Client: The target is Cgi121, a subunit of the EKC/KEOPS complex from Schizosaccharomyces pombe. The site mixes exposed hydrocarbon with charged side chains and backbone groups that need hydrogen bonds. How does a nanobody cover the greasy parts without stranding the polar ones?

Target: MILPLFPETQVHVFVYENVSNCAAIHEQLISQNPIYDYAFLDAATILYKKQVYSAIIRALEDRRDEQMKTKTIHSEVILSLSPKTEISSAFRQFSMTKKSKNIVVVKIDSKLTEEEEFERLDKLVEGNRVEFSDEELQKLIDFKVLKKNYKLDPSTLENPLASILSSIALRGYS

Starting nanobody: QVQLVESGGGLVQAGGSLRLSCAASGRTFSDYTMAWFRRAPGKEREFVAAITWSGDSTFYTDSVKGRFTISRDHAKNTVSLQMNSLRPEDTAVYYCAAESYEWGTPSEYDYWGQGTRVTVSA

Predicted complex (target, then binder):
Amino acid sequence: MILPLFPETQVHVFVYENVSNCAAIHEQLISQNPIYDYAFLDAATILYKKQVYSAIIRALEDRRDEQMKTKTIHSEVILSLSPKTEISSAFRQFSMTKKSKNIVVVKIDSKLTEEEEFERLDKLVEGNRVEFSDEELQKLIDFKVLKKNYKLDPSTLENPLASILSSIALRGYS
Amino acid sequence: QVQLVESGGGLVQAGGSLRLSCAASGRTFSDYTMAWFRRAPGKEREFVAAITWSGDSTFYTDSVKGRFTISRDHAKNTVSLQMNSLRPEDTAVYYCAAESYEWGTPSEYDYWGQGTRVTVSA
Repeated sequence: MILPLFPETQVHVFVYENVSNCAAIHEQLISQNPIYDYAFLDAATILYKKQVYSAIIRALEDRRDEQMKTKTIHSEVILSLSPKTEISSAFRQFSMTKKSKNIVVVKIDSKLTEEEEFERLDKLVEGNRVEFSDEELQKLIDFKVLKKNYKLDPSTLENPLASILSSIALRGYS
Repeated sequence: QVQLVESGGGLVQAGGSLRLSCAASGRTFSDYTMAWFRRAPGKEREFVAAITWSGDSTFYTDSVKGRFTISRDHAKNTVSLQMNSLRPEDTAVYYCAAESYEWGTPSEYDYWGQGTRVTVSA
């Protein structure tokens, strides 16, 4: 997929459920294996497609404007999901961990079609690909985690999308 | 920010053992994954082992599994690498490294020690 504001940047987003090898993926990340150069998110933290796209857009804007706080665009996406600027907190809240069961995987600056990128990723992830859709994401979300990550109260939970997107867009301006 | 100081390198016969130590200092340790890397003469630096801050996960490159053990002492803010059954191919400068982004993307080790030399003679 190409975002209108970033016409030369190809982005792919994949969703996997019932992933059995998050610990093995984590090992490859720790050892800096370049084949694993993606952003691996815990699907329990993601309710909407727009949540992911807003974080991607924010990360790409910060790269364009030379305002990135992390060293790679993929790590910047993880930071951009957070309403706060603390890098370690964002990773603790949104990253895949060895205990994650469902994941969202983001590739930015892909030189491959979606199907070609999927073929590579599917060799790395032991789980079932599902559609990147609000319907599928809603099945995988943990609302307790979502509420904590974005400090949602009962009134906000009626329309959490607007509150979440505002948190991503306004990070660092409050 | 983290400062890292390695110690414990030296000369050892093949089949012998060494224990490397890395003292870490700085204000925030709770988010840091600690790792050991090594650089053999004429080769690129390679990953050896890592341990998460909690100590609940350890990782090893295949060539050292079963011979090397990484461990962490939270009270002393140190990370150690026990190296047993050493081989001539383990000869390298060993570096301690730390990073705060331990999940979700390939690690970006921001902090490095000066290195300690290990020589394993045949």

Consultant: All structures and binding outcomes here are computed, not measured. The nanobody's CDR3 loop spans the site, hydrogen bonding to the backbone of target Leu29 and Phe40. CDR1, CDR2 and the framework gather around target Ile30 and add salt bridges. Numbering is sequential along each chain, with no antibody scheme, and the parent is always the best design so far.

Client: What comes of Trp103 to Phe with Pro106 to Leu, both in CDR3?

Consultant: This mutant ranks far higher and becomes the parent. Phe103 keeps the contact with target His26 and the backbone hydrogen bond to Ser95, but lets go of Thr97. Leu106 lies against target Leu29, Tyr36 and Asp37, as proline does, and also reaches Gln32. Binder Thr105 picks up target Ile78, while binder Ser107 and Glu108 lose hydrogen bonds to the target backbone. Better packing may outweigh those losses, though neither change can take the credit alone.

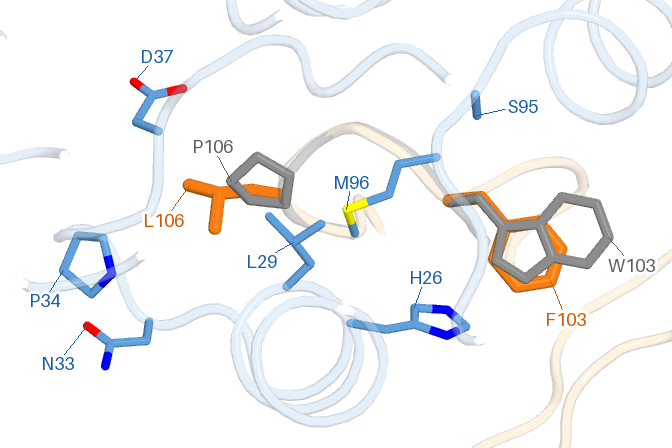
Trp103 to Phe and Pro106 to Leu, with old side chains gray, new ones orange, and target residues including His26, Leu29 and Ser95 blue. Each close-up shows one of several predicted models, with close polar atoms joined by dashes; the text follows the consensus of the predictions, so the two can differ.

Client: And Ser100 to Leu, Glu102 to Asp and Leu106 to Pro, all in CDR3?

Consultant: It underperforms in silico, so the parent stays. Binder positions 100 and 102 only graze the target, before and after. Proline gives up target Gln32, and binder Thr105 loses target Ile78, which suggests that position 106 affects how its neighbor sits.

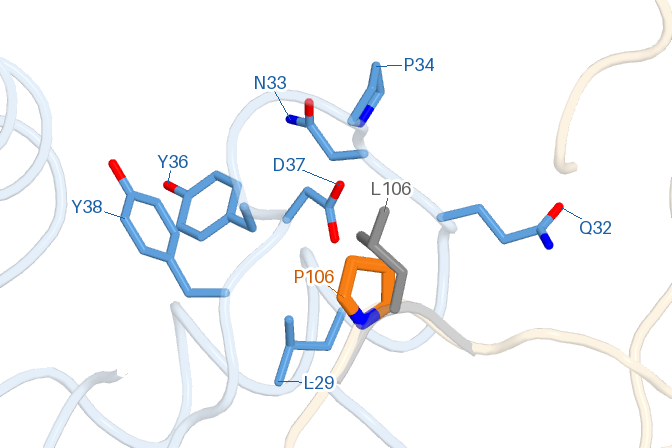
Leu106 to Pro among target Leu29, Gln32, Tyr36 and Asp37.

Client: Suppose Ser100 to Thr accompanies Glu102 to Asp and Leu106 to Pro instead?

Consultant: That also ranks lower than the parent. Threonine, like serine, just brushes target Ser88, and the same contacts with target Gln32 and Ile78 disappear. The shared changes look the likelier cause.

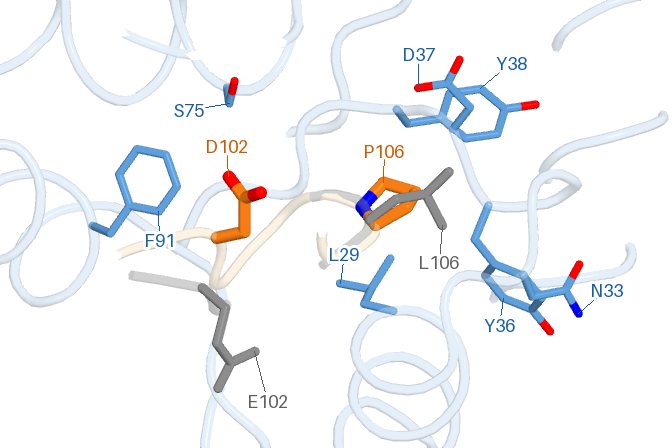
Leu106 to Pro and Glu102 to Asp, with target Leu29, Tyr36 and Phe91.

Client: What about Thr33 to Leu in CDR1, with Glu102 to Asp and Leu106 to Pro?

Consultant: It is a far poorer predicted binder. In the parent, Thr33 rests on target Ile30. The mutant cannot be placed reliably, so its contacts are unknown. A larger side chain might crowd that spot, but this is conjecture.

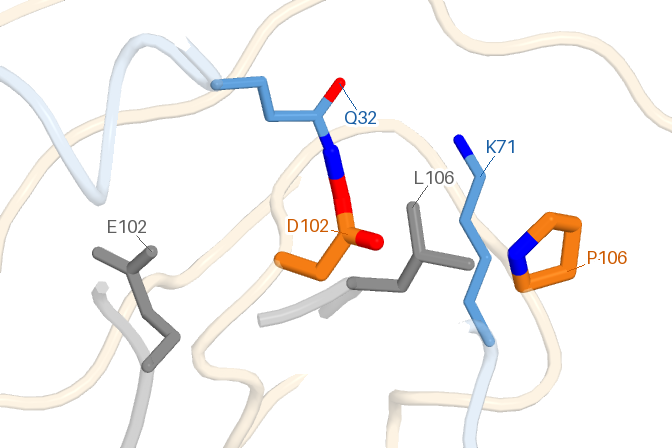
Leu106 to Pro and Glu102 to Asp near target Gln32 and Lys71, with the old binder laid onto the new pose.

Client: And Glu102 to Asp and Leu106 to Pro with the adjacent Ser107 to Leu?

Consultant: The combination is computed to be very unfavorable, and the parent stands. Binder Ser107 sits against target Ile30 while its backbone bonds to target Leu29 and Gln32. Leucine may be too long for such close quarters, but again there is no trustworthy pose to inspect.

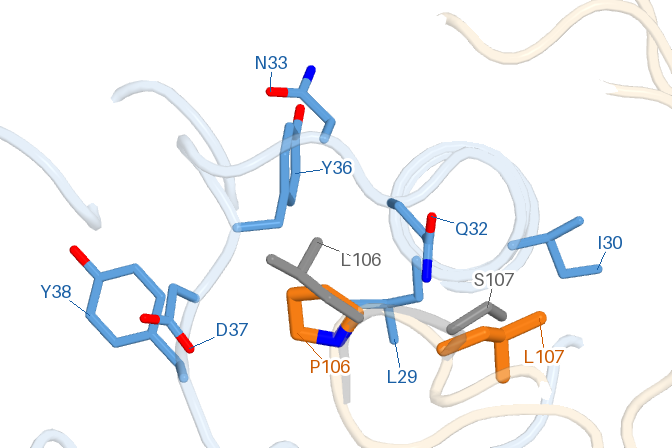
Leu106 to Pro and Ser107 to Leu beside target Leu29, Ile30 and Gln32.

Client: How does Gly55 to Asp in CDR2 fare alongside Glu108 to Gln in CDR3?

Consultant: It ranks slightly higher, and both changes carry forward. Gly55 has no lasting partner, whereas Asp55 forms a salt bridge with target Lys98. The neutral Gln108 stays against target Lys71 and adds packing with Thr72. Either could supply the small gain.

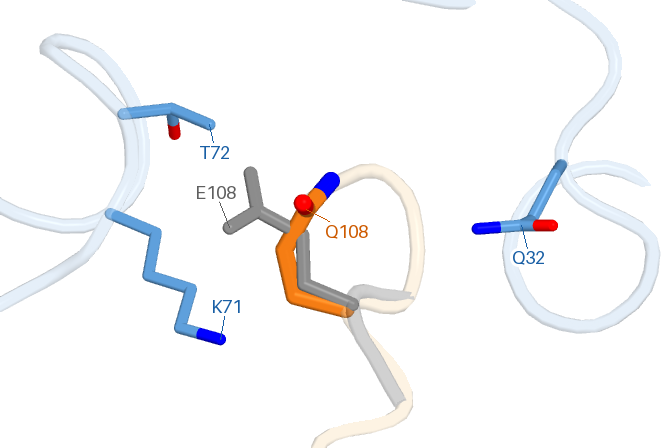
Glu108 to Gln with target Gln32, Lys71 and Thr72.

Client: What does Trp53 to Tyr do in CDR2?

Consultant: It ranks about level, so the parent keeps tryptophan. Trp53 makes no persistent contact in this parent, and tyrosine only skims target Arg92, so little seems to be gained or lost.

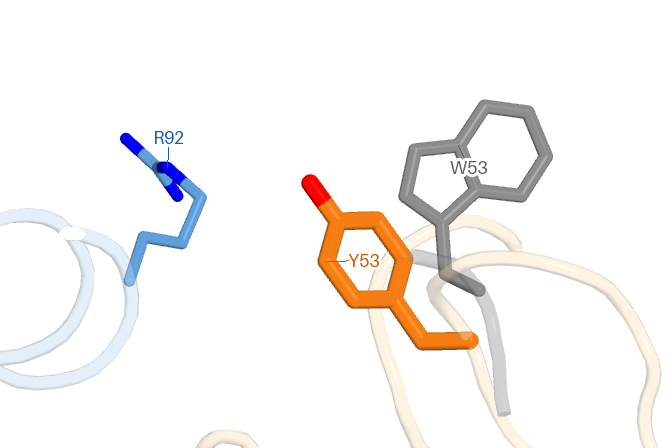
Trp53 to Tyr beside target Arg92.

Client: Take Phe59 to Leu in CDR2 together with Glu102 to Ile in CDR3.

Consultant: This mutant is expected to be a stronger binder and is the new parent. Leu59 retains target Glu27 and Ile30 while releasing His26. Where Glu102 has no stable contact, Ile102 settles against target Phe91. Binder Phe103 joins it there, and binder Tyr101 meets target Ser88. Covering an aromatic ring with hydrocarbon is a plausible benefit, although the effect of Leu59 cannot be separated out.

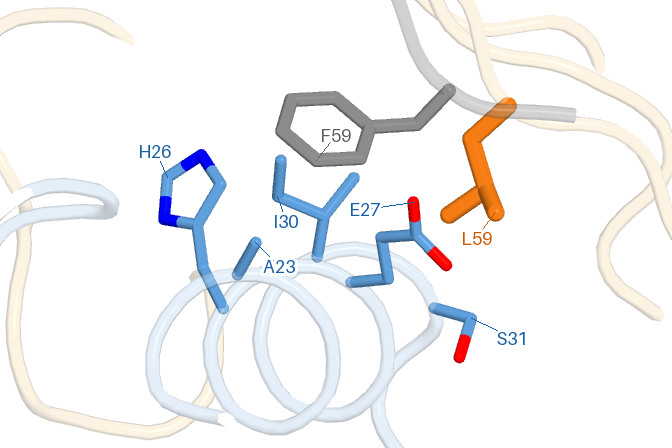
Phe59 to Leu near target His26, Glu27 and Ile30.

Client: What happens with Gln108 to Glu alone?

Consultant: It ranks lower, and glutamine stays. Both side chains touch target Lys71 and hydrogen bond to Ser75, so the local contacts do not explain it. Elsewhere, binder Leu59 loses target Ile30 and binder Trp53 loses a contact it now has with target Arg92, while other contacts form. The added charge earns no salt bridge despite the nearby lysine.

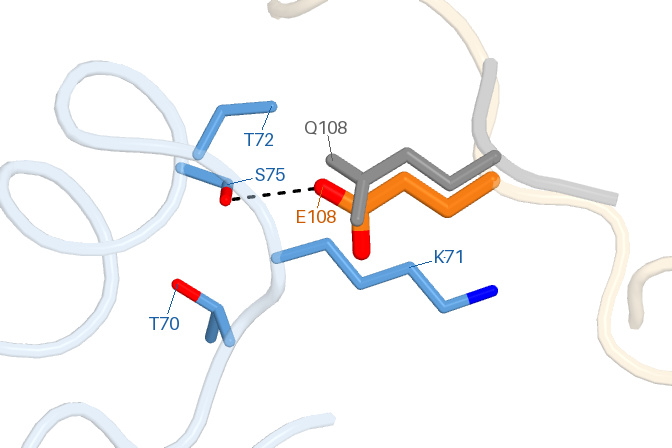
Gln108 to Glu among target Lys71, Thr72 and Ser75.

Client: And Ile102 to Asp alone?

Consultant: It is computed to be roughly neutral, so isoleucine remains. Aspartate still touches target Phe91, and adds a salt bridge to target Arg92 and a hydrogen bond to that residue's backbone. Meanwhile binder Phe103 trades target Phe91 for Met96 and Lys98, and binder Trp53 and Tyr101 lose packing. Polar gains seem to offset the packing losses.

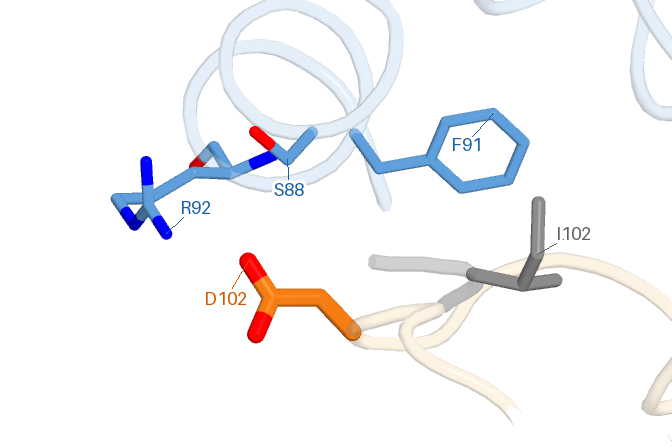
Ile102 to Asp with target Ser88, Phe91 and Arg92, the old binder overlaid on the new pose.

Client: What if Ile102 to Asp comes with Leu59 to Phe and Leu106 to Pro?

Consultant: The mutant ranks far below the parent. Phe59 regains target His26, but Pro106 loses target Gln32, and Asp102 now bonds to target His26 instead of covering Phe91. Binder Phe103 also leaves that ring and loses its backbone bond to target Ser95. Since aspartate alone is tolerated, the other changes or their combination are probably responsible.

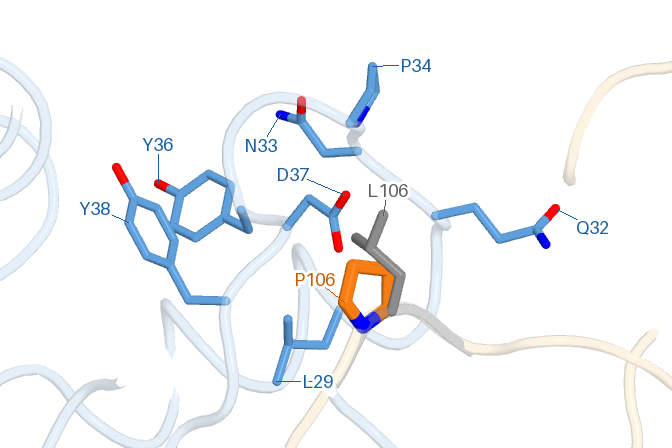
Leu106 to Pro with target Leu29, Gln32, Tyr36 and Asp37.

Client: How about Phe103 to Met and Ser107 to Val in CDR3?

Consultant: The pair outperforms the parent in silico and is carried forward. Met103 matches the phenylalanine's contacts with target Phe91, Arg92 and Ser95, backbone bond included. Val107 gives up the serine hydroxyl's bond to target Leu29, but keeps its own backbone bonds and still rests on target Ile30. No new contact accounts for the gain. Flexible methionine may fit more closely, or compact valine may add hydrophobic cover where leucine is perhaps too large.

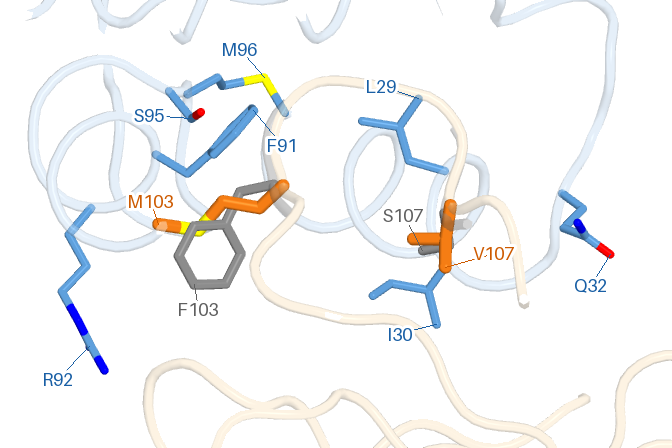
Phe103 to Met and Ser107 to Val with target Leu29, Ile30, Phe91 and Ser95.

Client: What is predicted for Leu106 to Pro with Gln108 to Glu?

Consultant: It is expected to be a much weaker binder and is dropped. The pose shifts, and position 106 leaves the patch around target Leu29 and Tyr36 for Ser75, Ile78 and Phe91. Glu108 gains hydrogen bonds to target Lys71 and Ser75, but binder Met103 loses its bond to target Ser95, and framework Phe47 comes off target Ile30. Leucine plausibly helps hold the loop in register.

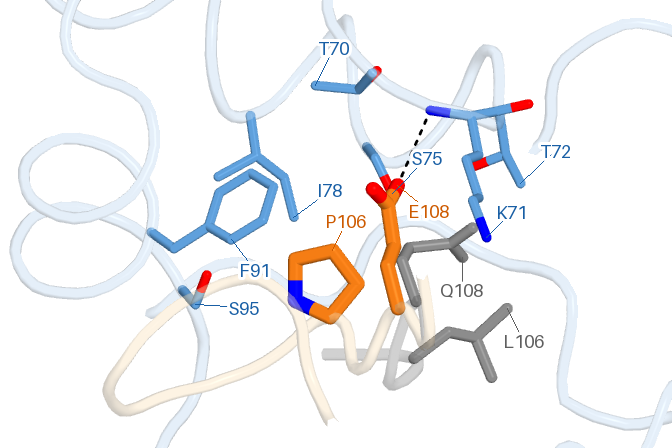
Leu106 to Pro and Gln108 to Glu near target Lys71, Ser75, Ile78 and Phe91, with the old binder laid onto the new pose.

Client: And Gln108 to Glu by itself in this parent?

Consultant: It ranks about the same, and the parent is kept. Glutamate holds the contact with target Thr72 and adds Lys71. The cost of this change evidently depends on its surroundings. It also points to proline, alone or in concert with glutamate, as the trouble in the previous mutant.

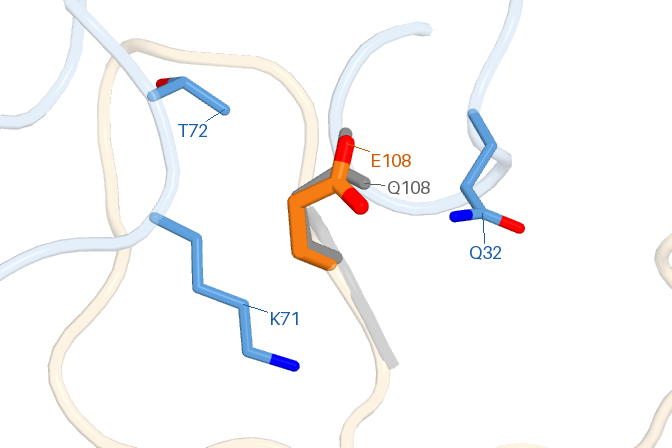
Gln108 to Glu beside target Gln32, Lys71 and Thr72.

Client: What of Ser57 to Gln in CDR2, with Tyr101 to Ile and Tyr109 to Leu in CDR3?

Consultant: It underperforms by a wide margin in silico. Gln57 still bonds to target Lys98, and Ile101 still touches target Ser88. Leu109, however, loses the tyrosine's hydrogen bond to the target Ile30 backbone and its packing against Gln32, making a backbone bond to target Lys71 instead. Binder Phe47 and Val107 both leave target Ile30, and Val107 loses its backbone bond to target Leu29. That implicates the loss of Tyr109, though no mutant isolates it.

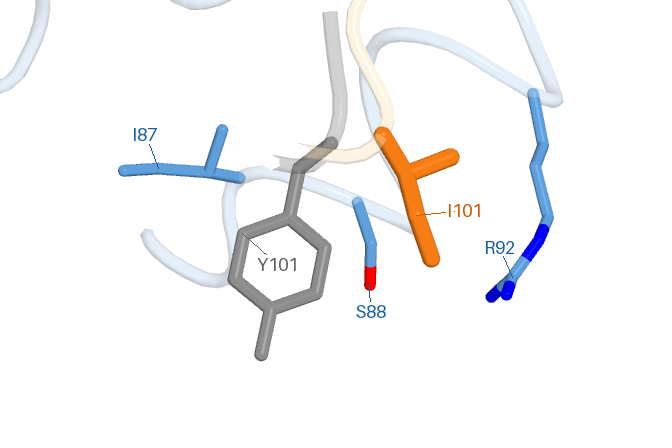
Tyr101 to Ile with target Ile87, Ser88 and Arg92.

Client: Which design comes out on top?

Consultant: The parent that gains Met103 and Val107, a far better predicted binder than the start, with a confidently modelled interface. Altogether it carries Gly55 to Asp, Phe59 to Leu, Glu102 to Ile, Trp103 to Met, Pro106 to Leu, Ser107 to Val and Glu108 to Gln.

Final nanobody: QVQLVESGGGLVQAGGSLRLSCAASGRTFSDYTMAWFRRAPGKEREFVAAITWSDDSTLYTDSVKGRFTISRDHAKNTVSLQMNSLRPEDTAVYYCAAESYIMGTLVQYDYWGQGTRVTVSA

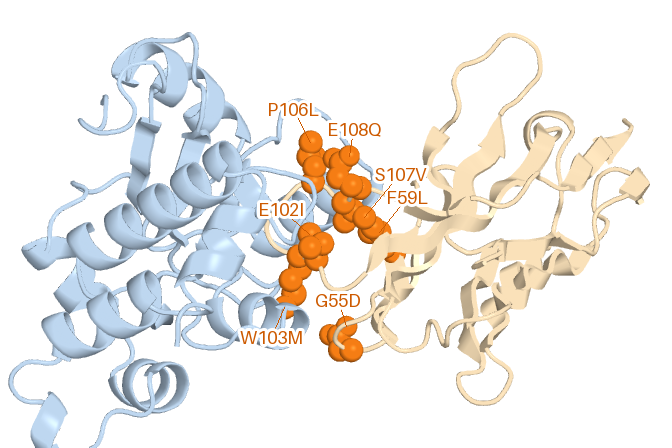
The whole final complex, with the target pale blue, the binder pale orange, and side chains that differ from the start as orange spheres.

Client: So what does this target want from a binder?

Consultant: The predictions favor a CDR3 that offers moderately sized hydrophobic side chains while its backbone bonds to target Leu29, Gln32, Phe40 and Ser95. That means leucine at binder position 106 against target Leu29 and Tyr36, valine at 107 on target Ile30, and methionine at 103 on target Phe91. Binder position 102 accepts either isoleucine or an aspartate that reaches target Arg92, and at 108 glutamine is a safer choice than glutamate. They also favor keeping binder Phe47, Leu59 and Tyr109 around target Ile30.

The clearest thing to avoid is proline at binder position 106, since every mutant that restores it ranks lower. Leucine at 33, 107 or 109 deserves caution too, although each appears only alongside other changes.